The target was the tyrosine recombinase domain of a XerD-like protein from Streptococcus agalactiae serotype Ia. Its site consisted of helices and adjoining loops, where acidic side chains lay among hydrophobic ones.

Target sequence: QETEKITLAQTKSQIMDLSNFYQDTDYPSGRLIALLILSLGLTPAEIANLKKADFDTTFNILSIEKSQMKRILKLPEDLLPFLLESLEEDGDLVFEHNGKPYSRQWFFNQLTDFLNEKNEQQLTAQLLREQFILKQKENGKTMTELSRLLGLKTPITLERYYR

Starting binder, a 122-residue nanobody: AVQLQASGGGFVQPGGSLRLSCAASGFTSGSGSMNWFRQAPGKEREFVSEIYLRTGVTYYADSVKGRFTISRDNSKNTVYLQMNSLRAEDTATYYCAKREGFFFKRRRKYYWGQGTQVTVSS

Predicted starting complex, target first:
Amino acid sequence: QETEKITLAQTKSQIMDLSNFYQDTDYPSGRLIALLILSLGLTPAEIANLKKADFDTTFNILSIEKSQMKRILKLPEDLLPFLLESLEEDGDLVFEHNGKPYSRQWFFNQLTDFLNEKNEQQLTAQLLREQFILKQKENGKTMTELSRLLGLKTPITLERYYR
Amino acid sequence: AVQLQASGGGFVQPGGSLRLSCAASGFTSGSGSMNWFRQAPGKEREFVSEIYLRTGVTYYADSVKGRFTISRDNSKNTVYLQMNSLRAEDTATYYCAKREGFFFKRRRKYYWGQGTQVTVSS
């Protein structure tokens, strides 16, 4: 039985030039969602629960606690202008409506509208997270280091990028 | 009504200092960013400095880094631009502006104050 290895080798992704994500947009919520995934490797579930208090703009870090584990992510300088706009809004969550998180469908719709505007209709949250993974590997991160950045309990899903 | 009142301009010799003020009214307190721009005669308006009102994070154009300091007094809804080591090329009309942008709105607009003249000349 042929294995996933052959499929993965045939579909190996390359790092994309997504610099147009930083240009003007009619979909600033979708942009921030896309940039949080692309720049920090966050999942949509993590993004939906981001608190403004999790960010420290003095040290430019994000602190995420999940399952008794805390991870600290450095905020890239090019993310800050878009994030800071959100931190100026009222409310405890980065993304909230009347004190409650937005639905999963809302996040999907915002991301999709932004990606359509940028002519990247085939991208998904998972593919954007893959771009983060590829960039970290290119920058010399080991599989173990990257597993910690992503908050993974085991690095097994990363093996395909390190073969 | 939204108002921005800029003041503190004047005439100064090279190497001198000035402090500009911009008082804001009619906005949601402590929200968004306040900006300074400048425009010399015959030139396009250019960015000088920005401060995010809740976080206090600041940005500066390269041409003014180390010489200019933006700050905010939240209790007075006022931002300041301390301009030190002034040079002739700093001569311009200085504008304060508020970038009103509810983050989830599609378009963000500047609200502009009146300009205040800064002239640096021997």

Numbering runs sequentially along each chain and follows no antibody scheme. All structures and effects on binding described here were computed, and none was measured in an experiment.

At the start, the binder's CDR1 and CDR2 loops converged on target E88, while CDR3 rested on a patch around target P28 and L32. Each mutant was made from, and compared with, the best design so far, called the parent sequence.

## Mutant 1: F102Y and R107K

Both edits fell in CDR3, where F102 grazed target E89 and R107 had no steady partner. Affinity was expected to stay about the same, and the edits were dropped. Y102 and K107 remained as peripheral as the residues they replaced, which probably explained the indifference.

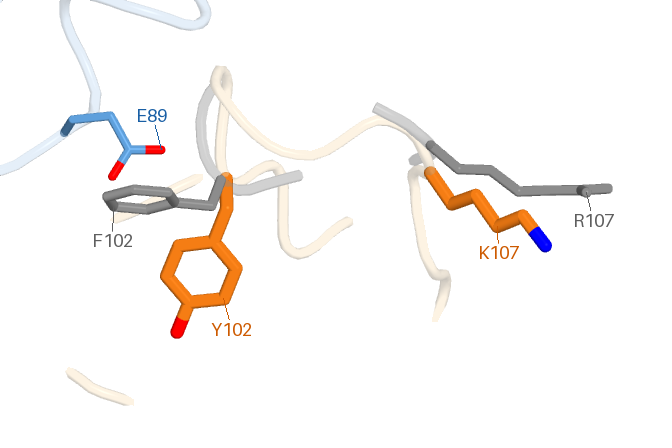
F102Y and R107K with target E89, showing old side chains in gray, new ones in orange and the target in blue. Throughout, dashed lines are the polar contacts of just the one model drawn; the description keeps to bonds found in a majority of the models.

## Mutant 2: R106G

This edit removed a CDR3 side chain that lay against target D26. Predicted affinity hardly moved, so the parent sequence stood. G106 only brushed target P28, but binder F104 gained a backbone hydrogen bond with target S29, perhaps offsetting losses elsewhere.

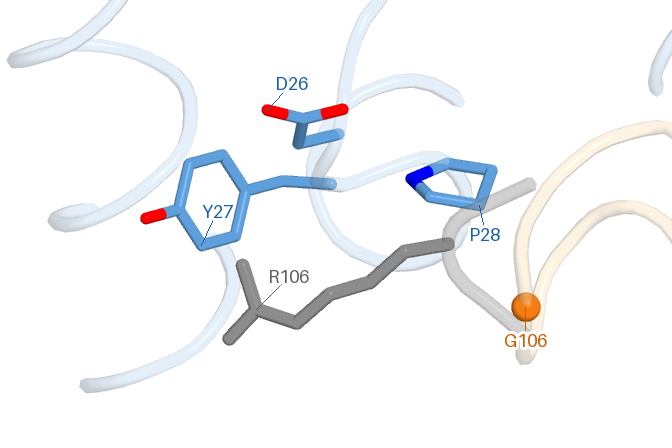
R106G with target D26, Y27 and P28.

## Mutant 3: F103L

In CDR3, F103 nestled among target P28, S29, L32, E85, S86, E89 and F95. Replacing it with leucine was expected to leave affinity similar, and F103 was retained. The mutant could not be placed reliably on the target, so no contacts explained this tolerance.

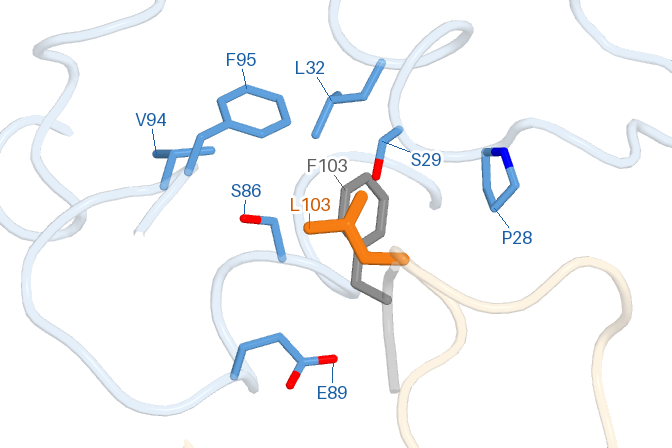
F103L with target P28, S29, L32, S86, E89 and F95.

## Mutant 4: R54D and F103R

In CDR2, R54 formed a salt bridge with target D90, while F103 covered the hydrophobic patch. Together, the edits were expected to reduce affinity and were discarded. No dependable pose emerged. Aspartate might have been repelled by the acidic loop, and arginine might have suited the patch poorly, but neither edit was tested alone.

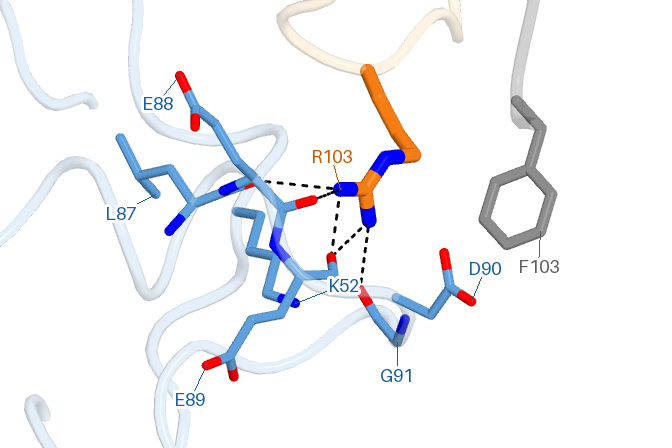
F103R, with the old binder overlaid on the new pose, and target K52, L87, E88, E89 and D90.

## Mutant 5: F102N

Asparagine replaced the CDR3 phenylalanine that skimmed target E89. The edit was expected to enhance affinity slightly, and this mutant became the parent sequence. The backbone of N102 now hydrogen-bonded to target E89, although binder V57 lost its packing against target T57. A smaller, polar residue may have let the loop settle against the glutamate.

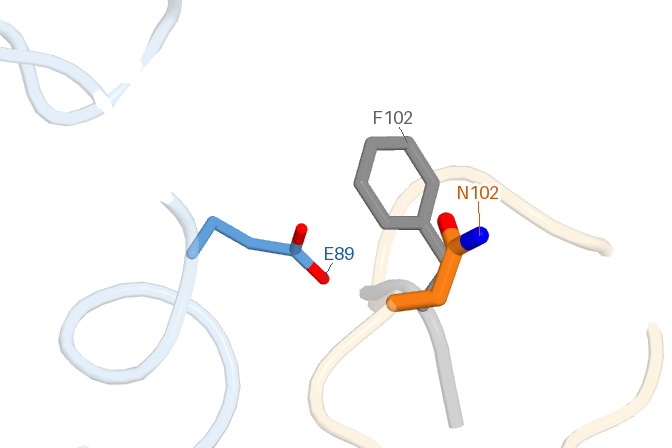
F102N with target E89.

## Mutant 6: F104G

This CDR3 edit removed a ring that leaned on target F95 and W106. Little change in affinity was predicted, and F104 stayed. G104 made only glancing contact with target P28 and S29, while binder V57 and Y59 gained packing on target T57 and P81, respectively. The ring's contribution was apparently modest or replaceable.

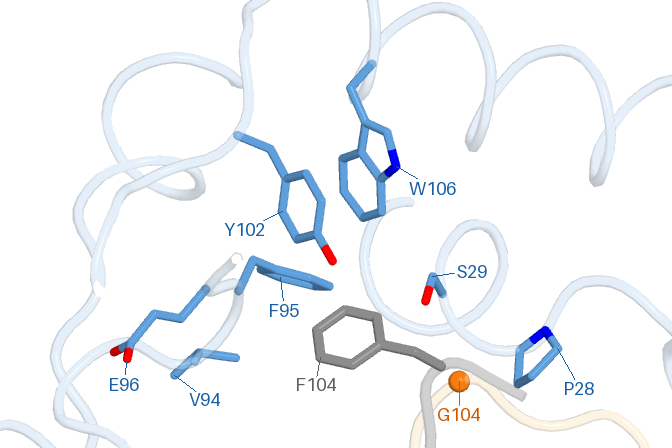
F104G with target P28, S29, F95 and W106.

## Mutant 7: N102Y

Tyrosine replaced N102, whose backbone bonded to target E89. Expected affinity was essentially unchanged, and asparagine was kept. Y102 lay against target P28 and E85 and hydrogen-bonded to target R31, but the bond to E89 disappeared, as did binder R108's salt bridge with target E85. Gains and losses plausibly cancelled.

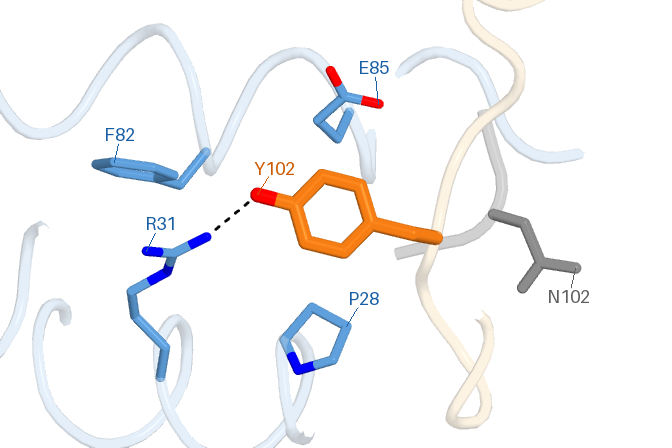
N102Y, with the old binder overlaid on the new pose, and target P28, R31, F82 and E85.

## Mutant 8: G32H, F103Y and F104M

In CDR1, the backbone of G32 bonded to target E88. In CDR3, F103 occupied its patch and F104 met target F95 and W106. The combination was expected to have little effect on affinity and was not adopted.

The binder shifted, with H32 hydrogen-bonding to target E85 and E89, and both Y103 and M104 reaching target F82. One arrangement seemed to have been traded for another of similar worth.

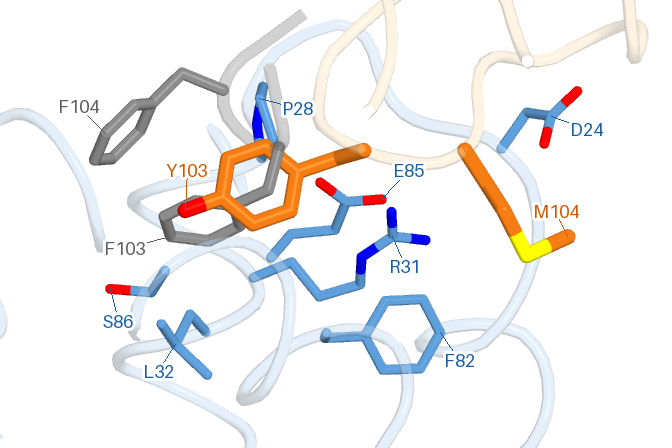
F103Y and F104M, with the old binder overlaid on the new pose, and target P28, R31, F82 and E85.

## Mutant 9: L53N and F103I

L53 in CDR2 lightly touched target E88, whereas F103 packed broadly around target P28 and L32. This pair of edits was expected to reduce affinity, so the parent sequence remained. The pose was uncertain. Isoleucine, branched close to the backbone, may have fitted less well than leucine had, but L53N could equally have been responsible.

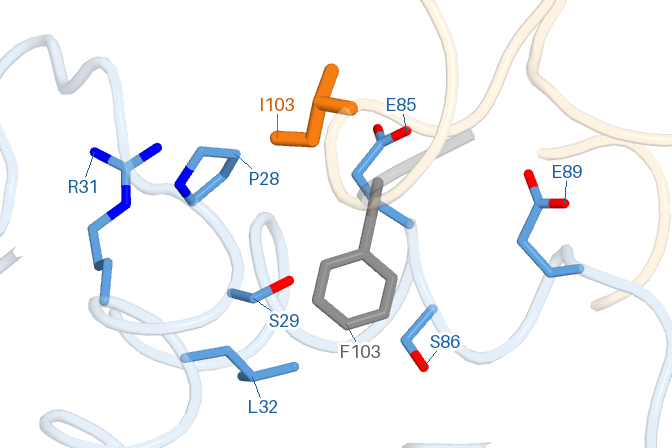
F103I with target P28, S29, L32, E85, S86 and E89.

## Mutant 10: S31K, G32K and T55Q

S31 and G32 in CDR1 and T55 in CDR2 all hydrogen-bonded with target E88, and T55 also rested on target L84. The edits were expected to enhance affinity, and all three entered the parent sequence.

K31 formed a salt bridge with target D90, and K32 with target E89. Q55 kept the backbone bond to target E88, packed against target L84 and L87, and hydrogen-bonded to target T57. Complementary charge and glutamine's longer reach were both plausible causes, though this mutant could not separate them.

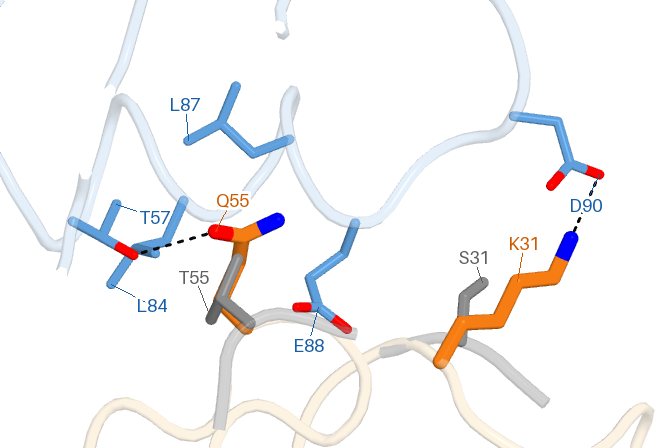
T55Q and S31K with target T57, L84, L87, E88 and D90.

## Mutant 11: K105S

Serine replaced a CDR3 lysine with no lasting target contact. Affinity was predicted to hold steady, and the edit was left behind. S105 just reached target P28, and binder R106 gained a salt bridge with target D26. That pairing apparently added little, as often happens where water competes for the charges.

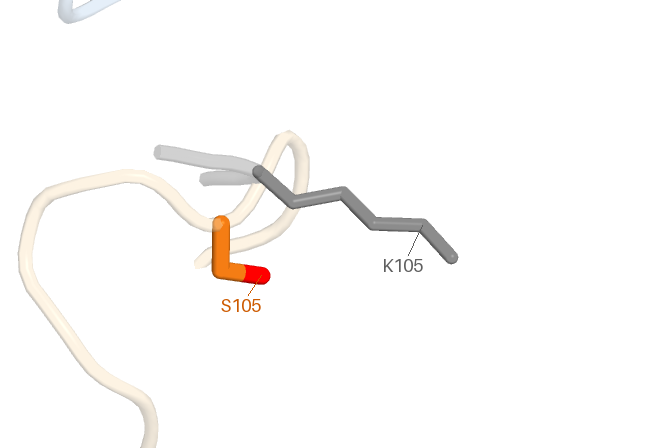
K105S, with no target residue near enough to be drawn.

## Mutant 12: Q55G

This edit deleted the CDR2 side chain that spanned target T57, L84 and L87. It was expected to reduce affinity greatly and was rejected. No trustworthy pose was found. Glycine could supply neither the packing nor the side-chain hydrogen bond, and it may also have loosened the loop.

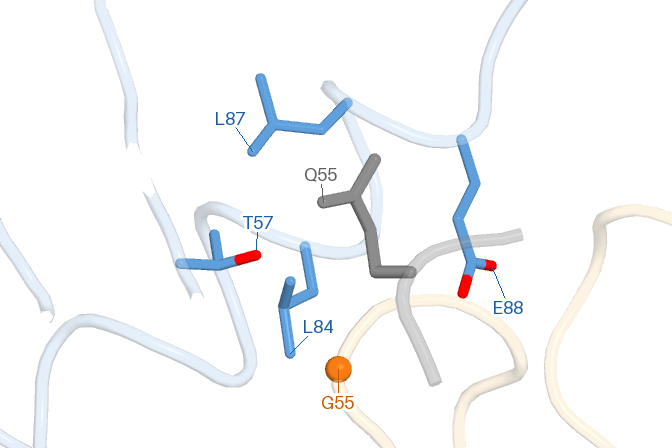
Q55G with target T57, L84, L87 and E88.

## Mutant 13: Q55Y and F104N

Q55 engaged target T57, L84, L87 and E88, while F104 by now only skirted target S29, E96, Y102 and W106. A large reduction in affinity was expected, and neither edit was kept. The binder's placement was unresolved. Since F104G had been tolerated in an earlier parent sequence, suspicion fell on the bulky tyrosine, although its effect was not isolated.

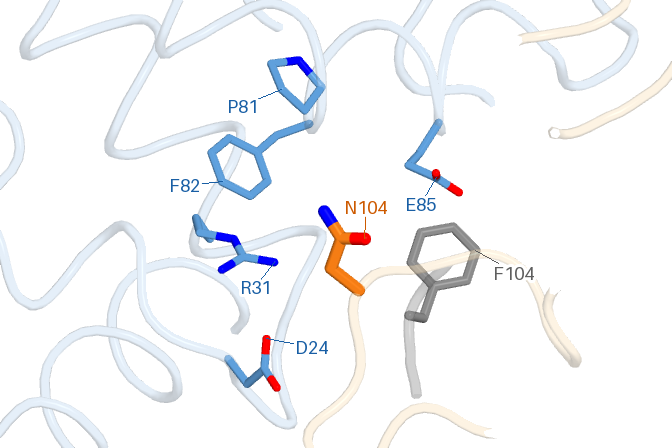
F104N, with the old binder overlaid on the new pose, and target D24, R31, P81, F82 and E85.

## Mutant 14: Q55V

Valine replaced the glutamine that bonded to target T57 and lay across target L84 and L87. The edit was expected to reduce affinity, so Q55 stayed. V55 retained only the backbone bond to target E88, and binder K31 lost its salt bridge with target D90. Valine was probably too short for the same packing, and it lacked a polar tip.

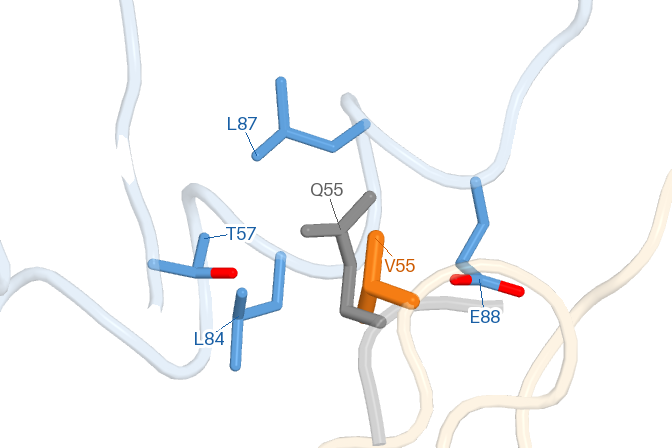
Q55V with target T57, L84, L87 and E88.

## Mutant 15: K31G and G101A

K31 in CDR1 was paired with target D90, and G101 in CDR3 scarcely met target E89. These edits were expected to enhance affinity, and both were carried forward.

G31 gave up the salt bridge and merely grazed target E88, while A101 remained marginal. Binder K32, however, gained a hydrogen bond to the backbone of target E85. Glycine may have freed its neighbour to reposition, or alanine may have steadied CDR3; the contacts did not settle which.

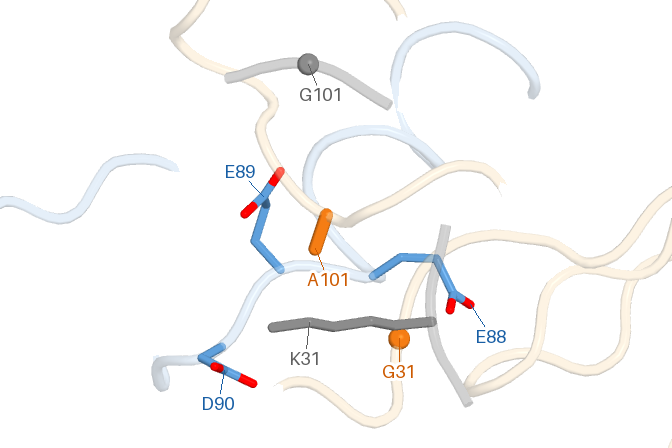
K31G and G101A with target E88, E89 and D90.

## The resulting design

Mutant 15 was the best overall, differing from the start by S31G, G32K, T55Q, G101A and F102N. Together these edits were expected to enhance affinity greatly, though the interface was modelled with only moderate confidence.

Final sequence: AVQLQASGGGFVQPGGSLRLSCAASGFTSGGKSMNWFRQAPGKEREFVSEIYLRQGVTYYADSVKGRFTISRDNSKNTVYLQMNSLRAEDTATYYCAKREANFFKRRRKYYWGQGTQVTVSS

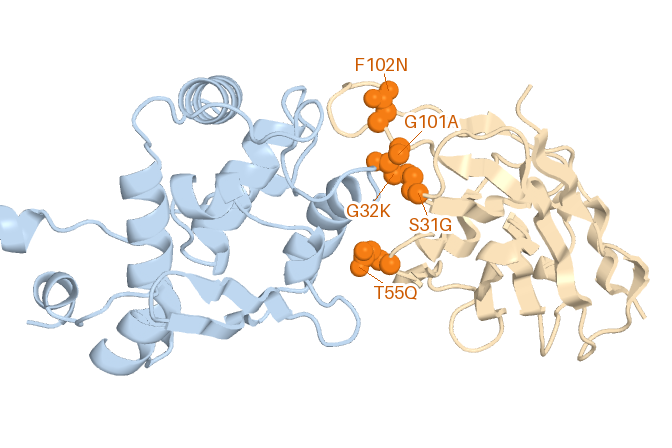
The final complex, with the target pale blue, the binder pale orange and side chains that differ from the start as orange spheres.

## What the target wanted

The predictions favored a binder that met the target's acidic stretch with well-placed positive charges and hydrogen bonds. Binder K32 paired with target E85 and E89, R54 with target D90, and R99 with target E85. Binder Y52 added packing and a hydrogen bond, while CDR1 and CDR2 backbones held target E88.

The clearest preference was at binder position 55, for glutamine, long enough to cover target L84 and L87 and polar enough to bond with target T57. Binder F103 supplied broad hydrophobic packing, although leucine fared similarly. Asparagine was slightly favored over phenylalanine at binder position 102, positions 104 to 106 tolerated smaller residues, and position 31 did not need a charge.

The predictions argued against glycine or valine at binder position 55 and against the pairs Q55Y with F104N, R54D with F103R, and L53N with F103I.